Mutating an antibody against an acyl carrier protein

The target is an acyl carrier protein from Streptomyces: MSARATQSLIDVYREITHLAADADVDLDAPLSDTLHWDSVSQIELIVNAEELYGVRLGEADIRDCRTLGDFIASVERRADAG

The starting antibody Fv, numbered sequentially along each chain: VH: QVQLQESGPGLVKPSETLSLTCTVSGGSVSGGGSHWGWIRQPPGKGLEWIGSIYRVRFTFYNPSLKSRVTISVDTSKNQFSLKMNSMTAADTAVYYCARLPEFPLESDPGRSVEAFAYWGQGTLVTVSS VL: QSALTQPPSVSGAPGQRVAISCTGSSASIEAGNLVHWYQQLPRTAPKLLIYGSSDRASGVPDRFSGSQSGTSASLVITGLQPEDEADYFCQSTNGNTLISVFGTGTKVTVL

Predicted structure:
């Protein structure tokens, strides 16, 4: 369940940031180094994460994260608590 | 074809709250990439962005106005609204609602921008005792 | 700072070229914060002319062109026509905050 949702979220990240469908995504790379990482992209990732994990999120939930891995871990913690 | 129409009072007393509504037709106020804004223009003066709302719930405000502005969406009526508290004579202006669709760039095809492409007719709000 | 700086007015005879500058008071006009341009005819709503620094909106004649370099952007009107007499505003949006700022506005007069 969570592995499938995590893979789907990584696919969304590729689309939002205009990466190839099979691009390697380094979950530990700083999001500040990511091309096309603007507020619209961040909001789109939040909305898709809410749908995939069944949780409620806000802007702070991505802006407080240094990496995509941090964000995924935070979302998974929110989903487990609910 | 998206169309926007502002509605609300034309006259507001000092210290009272302005409430304006923008009715959207020919498109949905909600959905992927929805982005709506409010802009005002004092008579004979320039344009001032008030704020925007993205995907129904993510709001962004002009820092100089943020403490007294609220923008919201009513999906059941296909409308979005502006509330501005503590009105003064300096707030007398034509108020516009607008839509910011996404535009892929021809000069940089991996990239898009959003710009105020659709505007309402504007409504004059006078603040007077 | 709130506004992008534009000259208050420019003028030209029919058929001539005019240019309108738009300068950021901060880093508001750099790579990633592209400038858009609007025309406002008297007593009407603004109309989008140029987006993303240089792309023309649908239906905008090719005598309108935009460019951007550093913290400055420019709108050029060639072949100036009487109907081009209007106010022109630049605008940018910060990609990180989604805060938008309009320029101070330029009145174009056709002599």
């Amino acid at each position: 369940m969570s592995a499938r949702a995590t893979q789907s979220l990584i696919d969304v990240y590729r689309e939002i940031t205009h990466l190839a469908a099979d691009a390697d995504v380094d979950l530990d790379a700083p999001l500040s180094d990511t091309l096309h990482w603007d507020s619209v992209s961040q909001i789109e990732l939040i909305v898709n994460a809410e749908e995939l994990y069944g949780v409620r999120l806000g802007e702070a939930d991505i802006r407080d994260c240094r990496t995509l891995g941090d964000f995924i871990a935070s979302v998974e913690r929110r989903a487990d608590a609910g | 074809q998206v169309q926007l129409q502002e509605s609300g009072p034309g006259l507001v007393k000092p210290s009272e709250t302005l409430s304006l509504t923008c009715t959207v037709s020919g498109g949905s106020v909600s959905g992927g990439g929805s982005h709506w804004g409010w802009i005002r223009q004092p008579p004979g003066k320039g344009l001032e962005w008030i704020g925007s709302i993205y995907r129904v719930r993510f709001t962004f405000y002009n820092p100089s106005l943020k403490s007294r502005v609220t923008i919201s969406v009513d999906t059941s009526k296909n409308q979005f609204s502006l509330k501005m508290n503590s009105m003064t004579a300096a707030d007398t202006a034509v108020y516009y609602c607008a839509r910011l669709p996404e535009f892929p760039l021809e000069s940089d095809p991996g990239r898009s921008v959003e710009a105020f492409a659709y505007w309402g007719q504007g409504t004059l709000v006078t603040v007077s005792s | 700072q709130s506004a992008l700086t534009q000259p208050p007015s420019v003028s030209g005879a029919p058929g001539q070229r005019v240019a309108i500058s738009c300068t950021g008071s901060s880093a508001s006009i750099e790579a990633g914060n592209l400038v858009h341009w609007y025309q406002q005819l008297p007593r009407t709503a603004p109309k989008l002319l140029i987006y993303g620094s240089s792309d023309r909106a649908s239906g905008v004649p090719d005598r309108f062109s935009g460019s951007q370099s550093g913290t400055s952007a420019s709108l050029v009107i060639t072949g100036l026509q009487p109907e081009d007499e209007a106010d022109y505003f630049c605008q940018s949006t910060n990609g990180n905050t989604l805060i938008s700022v309009f320029g101070t506005g330029t009145k174009v007069t056709v002599l």

All structures and binding effects here are computed rather than measured, so they may be mistaken.

If we introduce heavy F60K and G110R, does predicted binding go down? Yes, it drops, and the starting Fv remains the working design. Heavy Phe60, in CDR-H2, rests against target Ile43, while the backbone of heavy Gly110, in CDR-H3, hydrogen-bonds to target His18. The mutant has no reliable pose. Lysine gives up an aromatic surface and arginine may crowd the loop, but we cannot separate their effects.

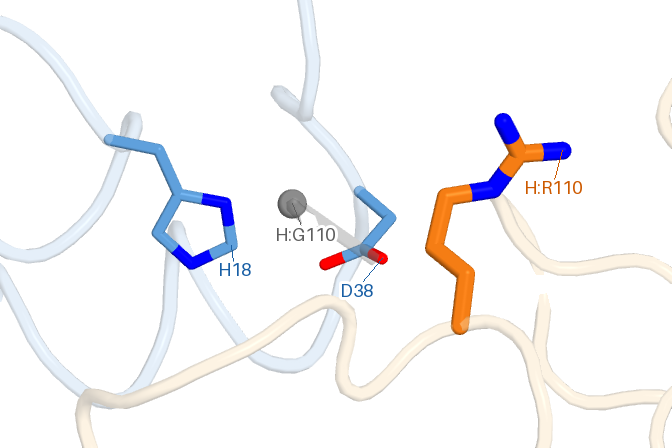
Heavy G110R, overlaid on the earlier pose near target His18 and Asp38, with the old residue gray, the new one orange and the target blue. Dashes in these pictures mark polar contacts in a single prediction; a bond that most other predictions lack is treated as absent in the text.

Do heavy G110S with light T97N and L98Y raise, lower or preserve predicted binding? They lower it sharply, so we discard them. In CDR-L3, light Leu98 lies against Ser39 and Val40 of a target helix, while light Thr97 only grazes that serine. No convincing complex emerges. Tyrosine may be too bulky for the leucine's place, although replacing the flexible heavy Gly110 could also matter.

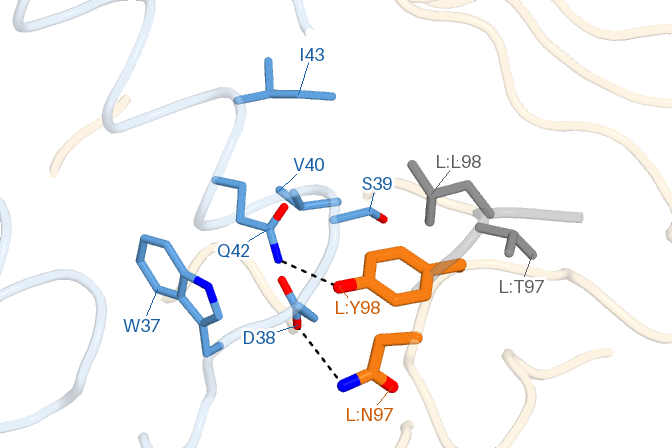
Light L98Y and T97N beside target Asp38, Ser39, Val40 and Ile43.

Do heavy R55K and R57E with light L98N strengthen predicted binding? No, it gets much weaker, and the working design stands. In CDR-H2, heavy Arg55 and Arg57 form salt bridges with target Glu44 and Glu50, respectively. The mutant's placement is uncertain, but R57E would put an acid opposite an acid. Lysine also lacks arginine's broad hydrogen-bonding tip, and asparagine is a poor partner for nonpolar target Val40.

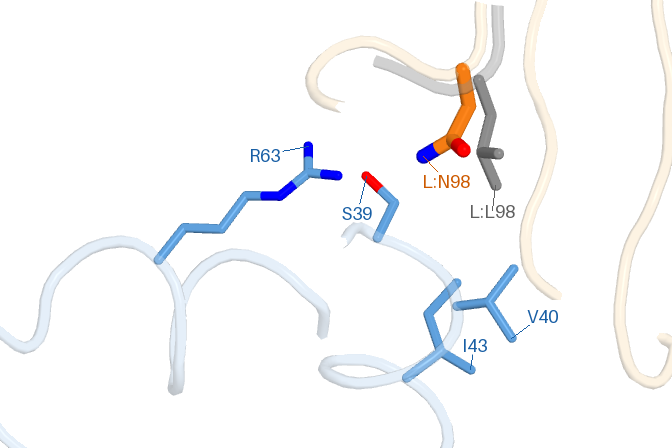
Light L98N, overlaid on the earlier pose near target Ser39, Val40, Ile43 and Arg63.

Is predicted binding gained or reduced with heavy R57S plus light N96S and L98Y? Greatly reduced, so these are dropped. Besides pairing with target Glu50, heavy Arg57 hydrogen-bonds to the backbone of target Leu57, and serine is probably too short to do either. Light Asn96 uses its backbone to bond with target Ser39 and Arg63, which serine could do in principle. With no dependable pose and light Leu98 also replaced, the cause stays open.

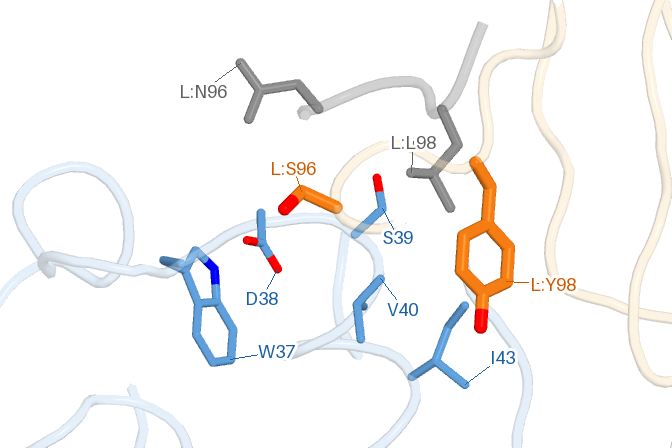
Light L98Y and N96S beside target Trp37, Asp38, Ser39 and Val40.

If we make heavy F58S and light L98T, does modelled binding fall? Yes, steeply, and neither is kept. Heavy Phe58, in CDR-H2, covers target Ile43 and touches target Glu59, while light Leu98 covers target Val40. Both replacements are smaller and more polar. The mutant cannot be placed with confidence, plausibly because so much hydrophobic contact is removed at once.

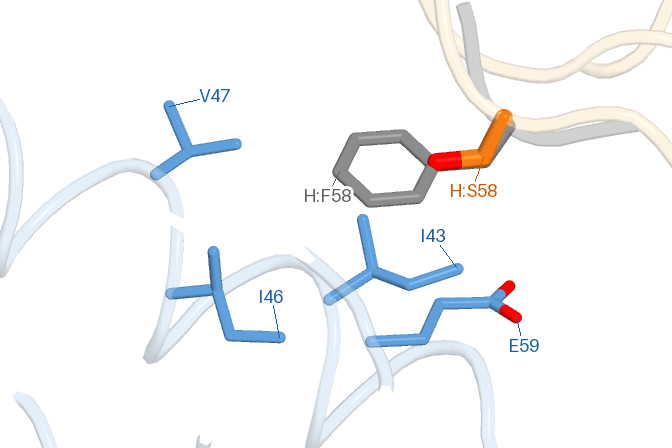
Heavy F58S, overlaid on the earlier pose near target Ile43, Ile46, Val47 and Glu59.

Do heavy Y54V and light T97Q raise, lower or preserve expected binding? They lower it, so we keep the starting Fv. Heavy Tyr54, in CDR-H2, leans on target Val40 and Ile43 and hydrogen-bonds to target Glu44. Valine is hydrophobic but has neither the reach nor the hydroxyl. That seems a likelier cause than changing the peripheral light Thr97, though no trustworthy pose confirms it.

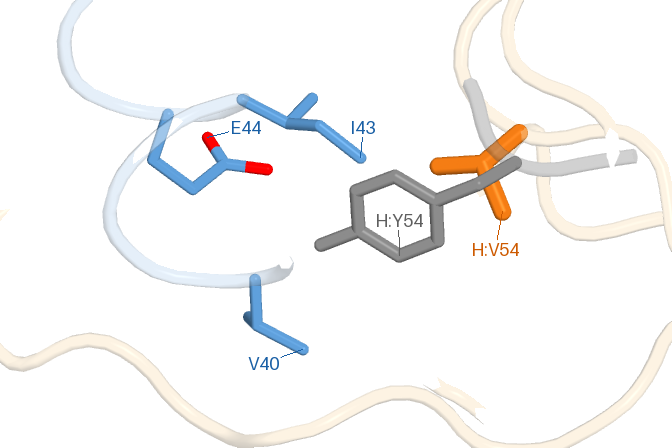
Heavy Y54V beside target Val40, Ile43 and Glu44.

Do heavy G33K and light N96H strengthen predicted binding? Yes, they do, and this mutant becomes the working design. Heavy Gly33, in CDR-H1, hardly reaches target Glu44, whereas lysine lies against it, bringing positive charge toward an acid without yet forming a salt bridge. Light His96 keeps the backbone bond to target Ser39 but loses the one to target Arg63, and light Gly95 loses a bond to Ser39. The added lysine contact may outweigh these losses, but neither mutation is tested alone.

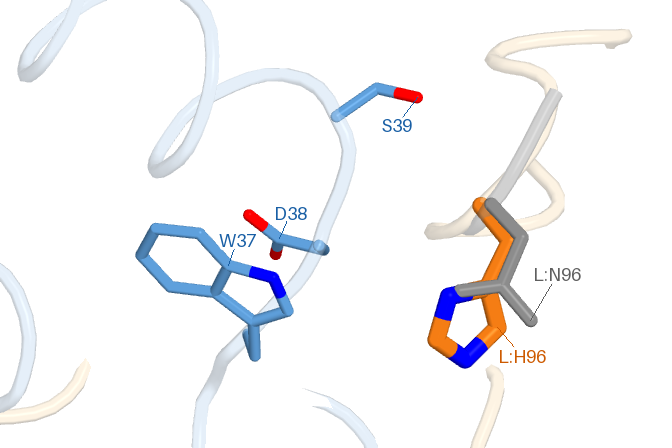
Light N96H beside target Trp37, Asp38 and Ser39.

Is modelled binding gained or reduced with light G95F and T97S? Reduced, so we set them aside. Light Phe95 retains the glycine's backbone-to-backbone hydrogen bond with target Ser39, and light Ser97 brushes that residue just as threonine does. These contacts do not explain the decline. Perhaps CDR-L3 benefits from glycine's freedom to adopt unusual backbone angles.

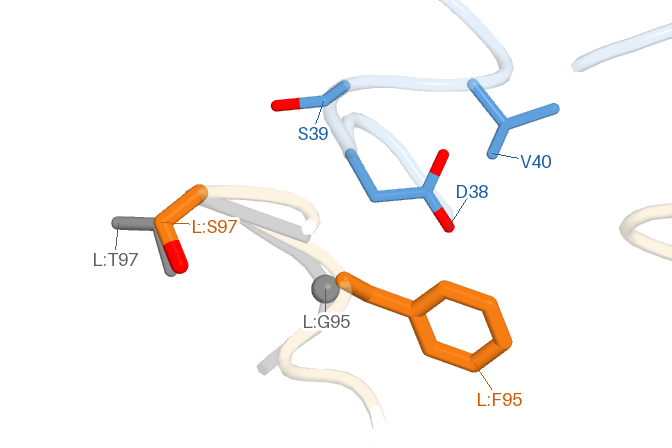
Light G95F and T97S beside target Asp38, Ser39 and Val40.

If we introduce light H96N and L98F, does predicted binding go down? Yes, by a wide margin, and the working design stays. The first mutation restores the original asparagine, which can make the backbone bond to target Ser39. The second puts a rigid ring where leucine meets target Ser39 and Val40. No clear pose results, hinting that shape matters here as well as hydrophobicity, though the reversion may contribute.

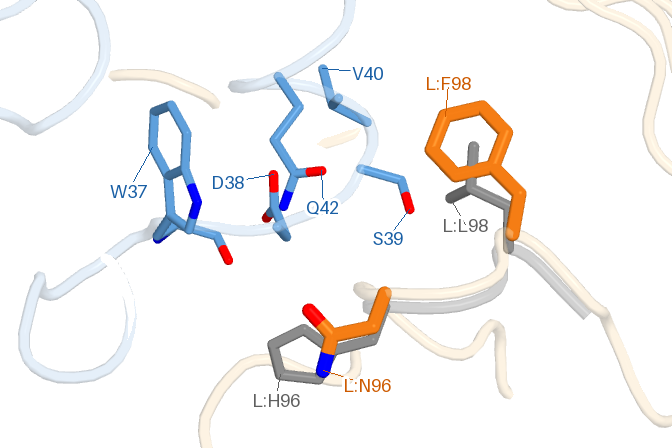
Light L98F and H96N beside target Trp37, Asp38, Ser39 and Val40.

Do heavy R55K and F58H with light T97Q raise, lower or preserve predicted binding? They lower it substantially and are discarded. Heavy Arg55 pairs with target Glu44 and also lies along target Val47, so lysine preserves the charge but offers a narrower surface. Histidine is more polar than heavy Phe58 and probably suits target Ile43 less well. Lacking a credible pose, we cannot apportion the loss or clear the mutation at light 97.

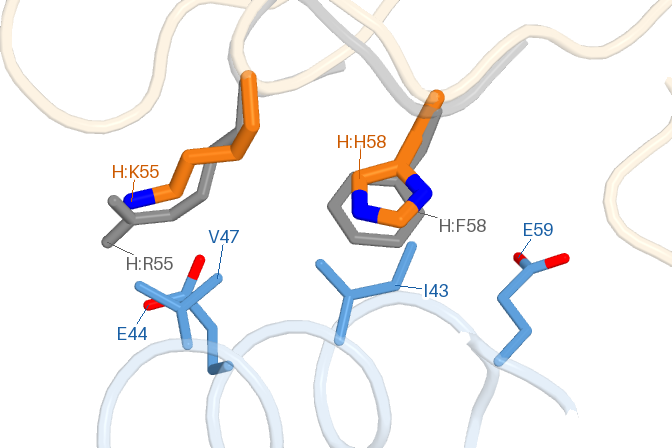
Heavy F58H and R55K, overlaid on the earlier pose near target Ile43, Glu44, Val47 and Glu59.

Do heavy R57N and light L98Q strengthen expected binding? No, it becomes far weaker, so neither is carried forward. Heavy Arg57 reaches target Glu50 and the backbone of target Leu57, despite sitting against the similarly charged target Arg56. Asparagine would remove that repulsion along with the salt bridge, while glutamine would bring a polar amide to target Val40. Either could explain why the mutant finds no settled position.

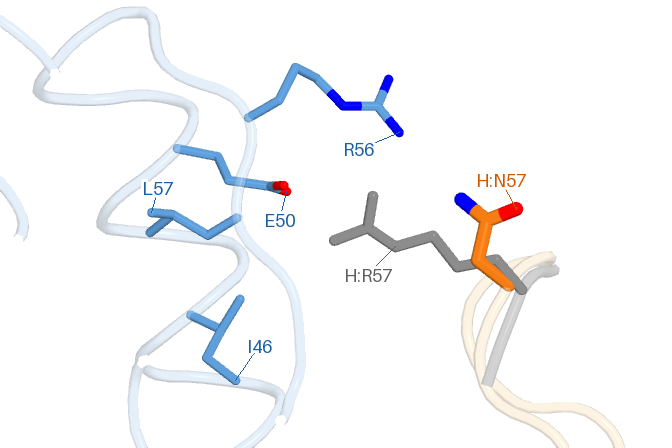
Heavy R57N beside target Ile46, Glu50, Arg56 and Leu57.

Is predicted binding gained or reduced with heavy Y54N and E114V plus light G95R? Heavily reduced, leaving the working design unchanged. Heavy Tyr54 now contacts target Ile43 and Glu44, heavy Glu114 in CDR-H3 skims target Val40, and light Gly95 bonds to the backbone of target Ser39. The mutant's pose is unreliable. Losing the tyrosine ring or the glycine's flexibility could override anything valine offers.

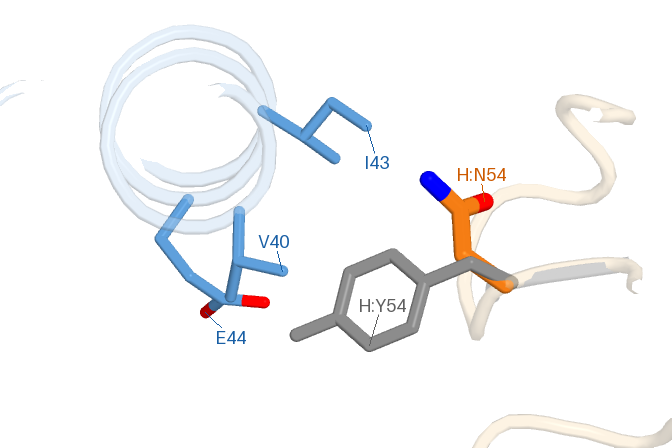
Heavy Y54N, overlaid on the earlier pose near target Val40, Ile43 and Glu44.

If we make heavy F60L and light G95V, does modelled binding fall? Yes, markedly, and we drop both. Leucine offers target Ile43 a smaller hydrophobic surface than heavy Phe60 does. Valine branches right beside the backbone, which could restrict the CDR-L3 conformation that meets target Ser39. No firm pose is available to check this, but replacing light Gly95 again accompanies a loss.

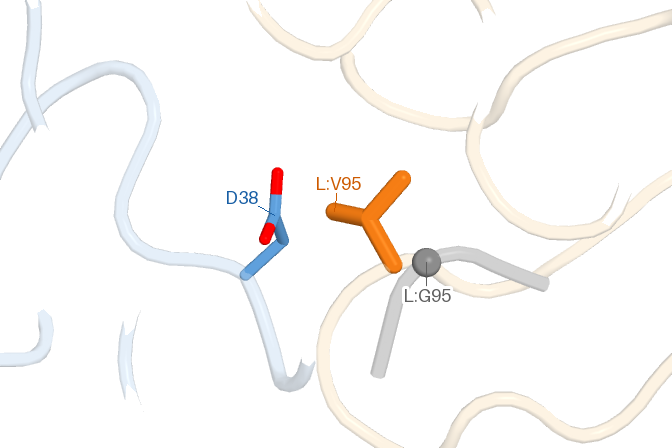
Light G95V beside target Asp38.

Do heavy R55Y, P104R and S112H raise, lower or preserve predicted binding? They raise it, and all three enter the working design. Heavy Tyr55 gives up arginine's salt bridge but spreads across target Ile43, Glu44 and Val47. Heavy Lys33 now forms the bridge to Glu44, while heavy Tyr54 loses its contacts with Ile43 and Glu44.

In CDR-H3, neither heavy Pro104 nor Ser112 has a lasting target contact before mutation. Arg104 merely brushes target Ile16, His18 and Glu44, but His112 hydrogen-bonds to target Asp38 and nestles against target Val40 and Ser41. Heavy Asp108 also gains a hydrogen bond to target His36. The benefit plausibly comes from this wider coverage, though no single mutation can claim it.

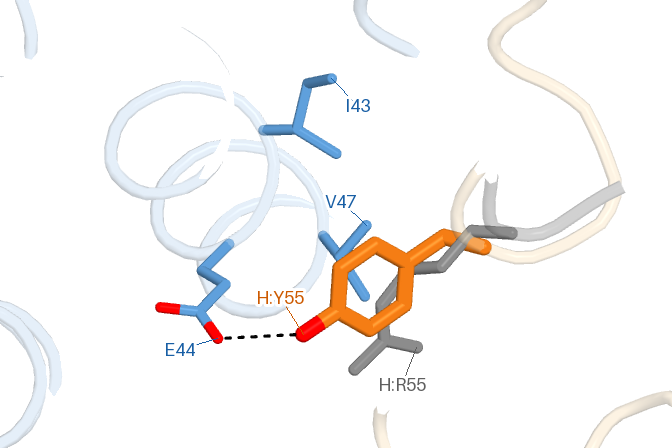
Heavy R55Y beside target Ile43, Glu44 and Val47.

Do heavy F60K and E102D strengthen predicted binding? Yes, and the working design takes both. Heavy Phe60 touches target Ile43 and Glu59, and lysine trades that packing for a salt bridge with Glu59. In CDR-H3, heavy Glu102 sits near the like charge of target Glu44, whereas the shorter aspartate makes no steady contact, probably easing repulsion. Heavy Lys33 also settles against Glu44. F60K appeared in the first mutant too, so that loss may reflect its partner, G110R, or the different background.

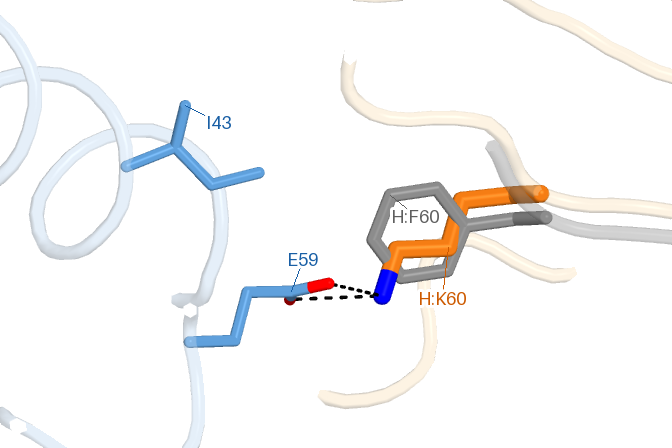
Heavy F60K beside target Ile43 and Glu59.

Is expected binding gained or reduced with light S53G and N94D? Neither; it is about the same, and we do not adopt them. Light position 53 lies in CDR-L2 and position 94 in CDR-L3. Neither has sustained contact with the target before or after mutation, which probably explains why removing a side chain and adding a charge matter so little.

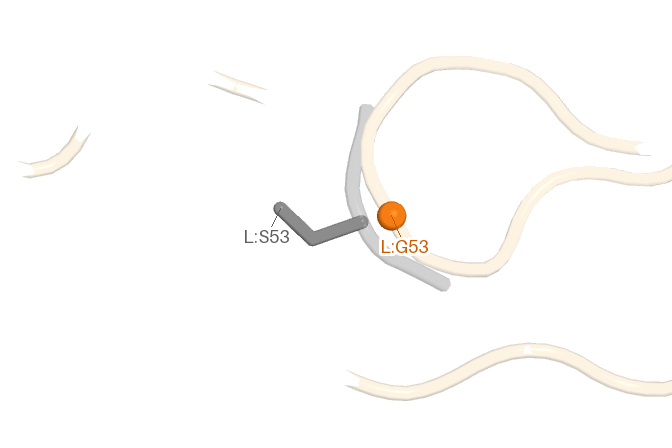
Light S53G, with no target residue close enough to draw.

If we introduce heavy R57Y and light G95Y, does predicted binding go down? Yes, it drops, and the working design stands. Heavy Tyr57 avoids the repulsion from target Arg56 but offers target Glu50 only a hydrogen bond in place of a salt bridge. Light Tyr95 keeps and extends the backbone bonding to target Ser39 and meets target Asp38. Heavy Phe58 gains contact with target Ile46, while heavy Lys60 ends up near positively charged target Arg63. The less favorable charge pairing, or the loss of glycine, may outweigh the added contacts.

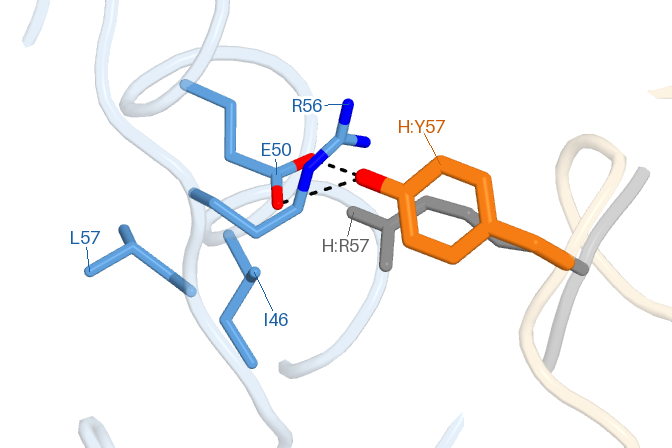
Heavy R57Y beside target Ile46, Glu50, Arg56 and Leu57.

Do heavy Y55R and H112Y raise, lower or preserve modelled binding? They lower it, so neither is kept. Heavy Arg55 still covers target Ile43, Glu44 and Val47, and heavy Tyr54 regains Ile43. The arginine recovers its salt bridge to Glu44, but heavy Lys33 loses its own. Heavy Tyr112 only skims target His18, forfeiting the histidine's hydrogen bonds to target Asp38 and Ser41 and its fit against Val40. That looks like the larger cost, although the mutations are not separated.

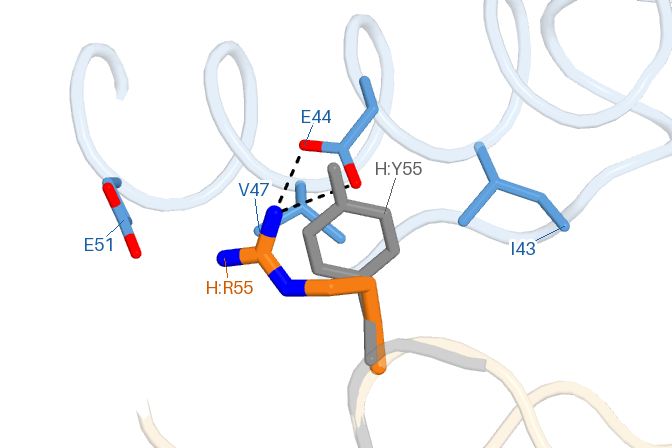
Heavy Y55R beside target Ile43, Glu44, Val47 and Glu51.

The best design overall carries heavy G33K, R55Y, F60K, E102D, P104R and S112H with light N96H. It is predicted to bind far better than the start, with moderate confidence in its modelled interface.

Its sequence is: VH: QVQLQESGPGLVKPSETLSLTCTVSGGSVSGGKSHWGWIRQPPGKGLEWIGSIYYVRFTKYNPSLKSRVTISVDTSKNQFSLKMNSMTAADTAVYYCARLPDFRLESDPGRHVEAFAYWGQGTLVTVSS VL: QSALTQPPSVSGAPGQRVAISCTGSSASIEAGNLVHWYQQLPRTAPKLLIYGSSDRASGVPDRFSGSQSGTSASLVITGLQPEDEADYFCQSTNGHTLISVFGTGTKVTVL

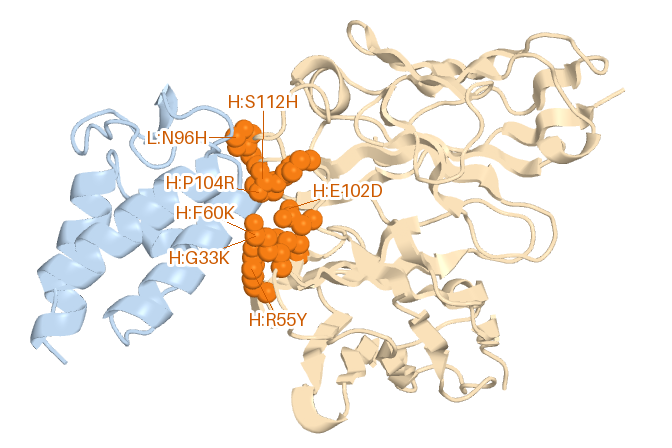
The whole final complex, with the target pale blue, the binder pale orange and side chains that differ from the start shown as orange spheres.

The predictions favor a binder that covers the target's helical Val40, Ile43 and Val47 with nonpolar surface, supplied by aromatic heavy Tyr54, Tyr55 and Phe58 and branched light Leu98. Around that patch, they favor long, positive side chains facing the target's acids: heavy Lys33 at Glu44, Arg57 at Glu50 and Lys60 at Glu59, with a short side chain at heavy 102 keeping negative charge away. They also favor a compact hydrogen-bonding ring, heavy His112, at target Asp38 and Ser41, heavy Asp108 and Arg111 at target His36, and the backbone of light Gly95 and His96 at target Ser39.

The changes to avoid, by these predictions, are replacing light Leu98 or Gly95, removing the positive charge at heavy 57, putting smaller or more polar residues at heavy 54 or 58, and enlarging heavy His112 to tyrosine. Every mutant contains several mutations, so these preferences are inferred from combinations.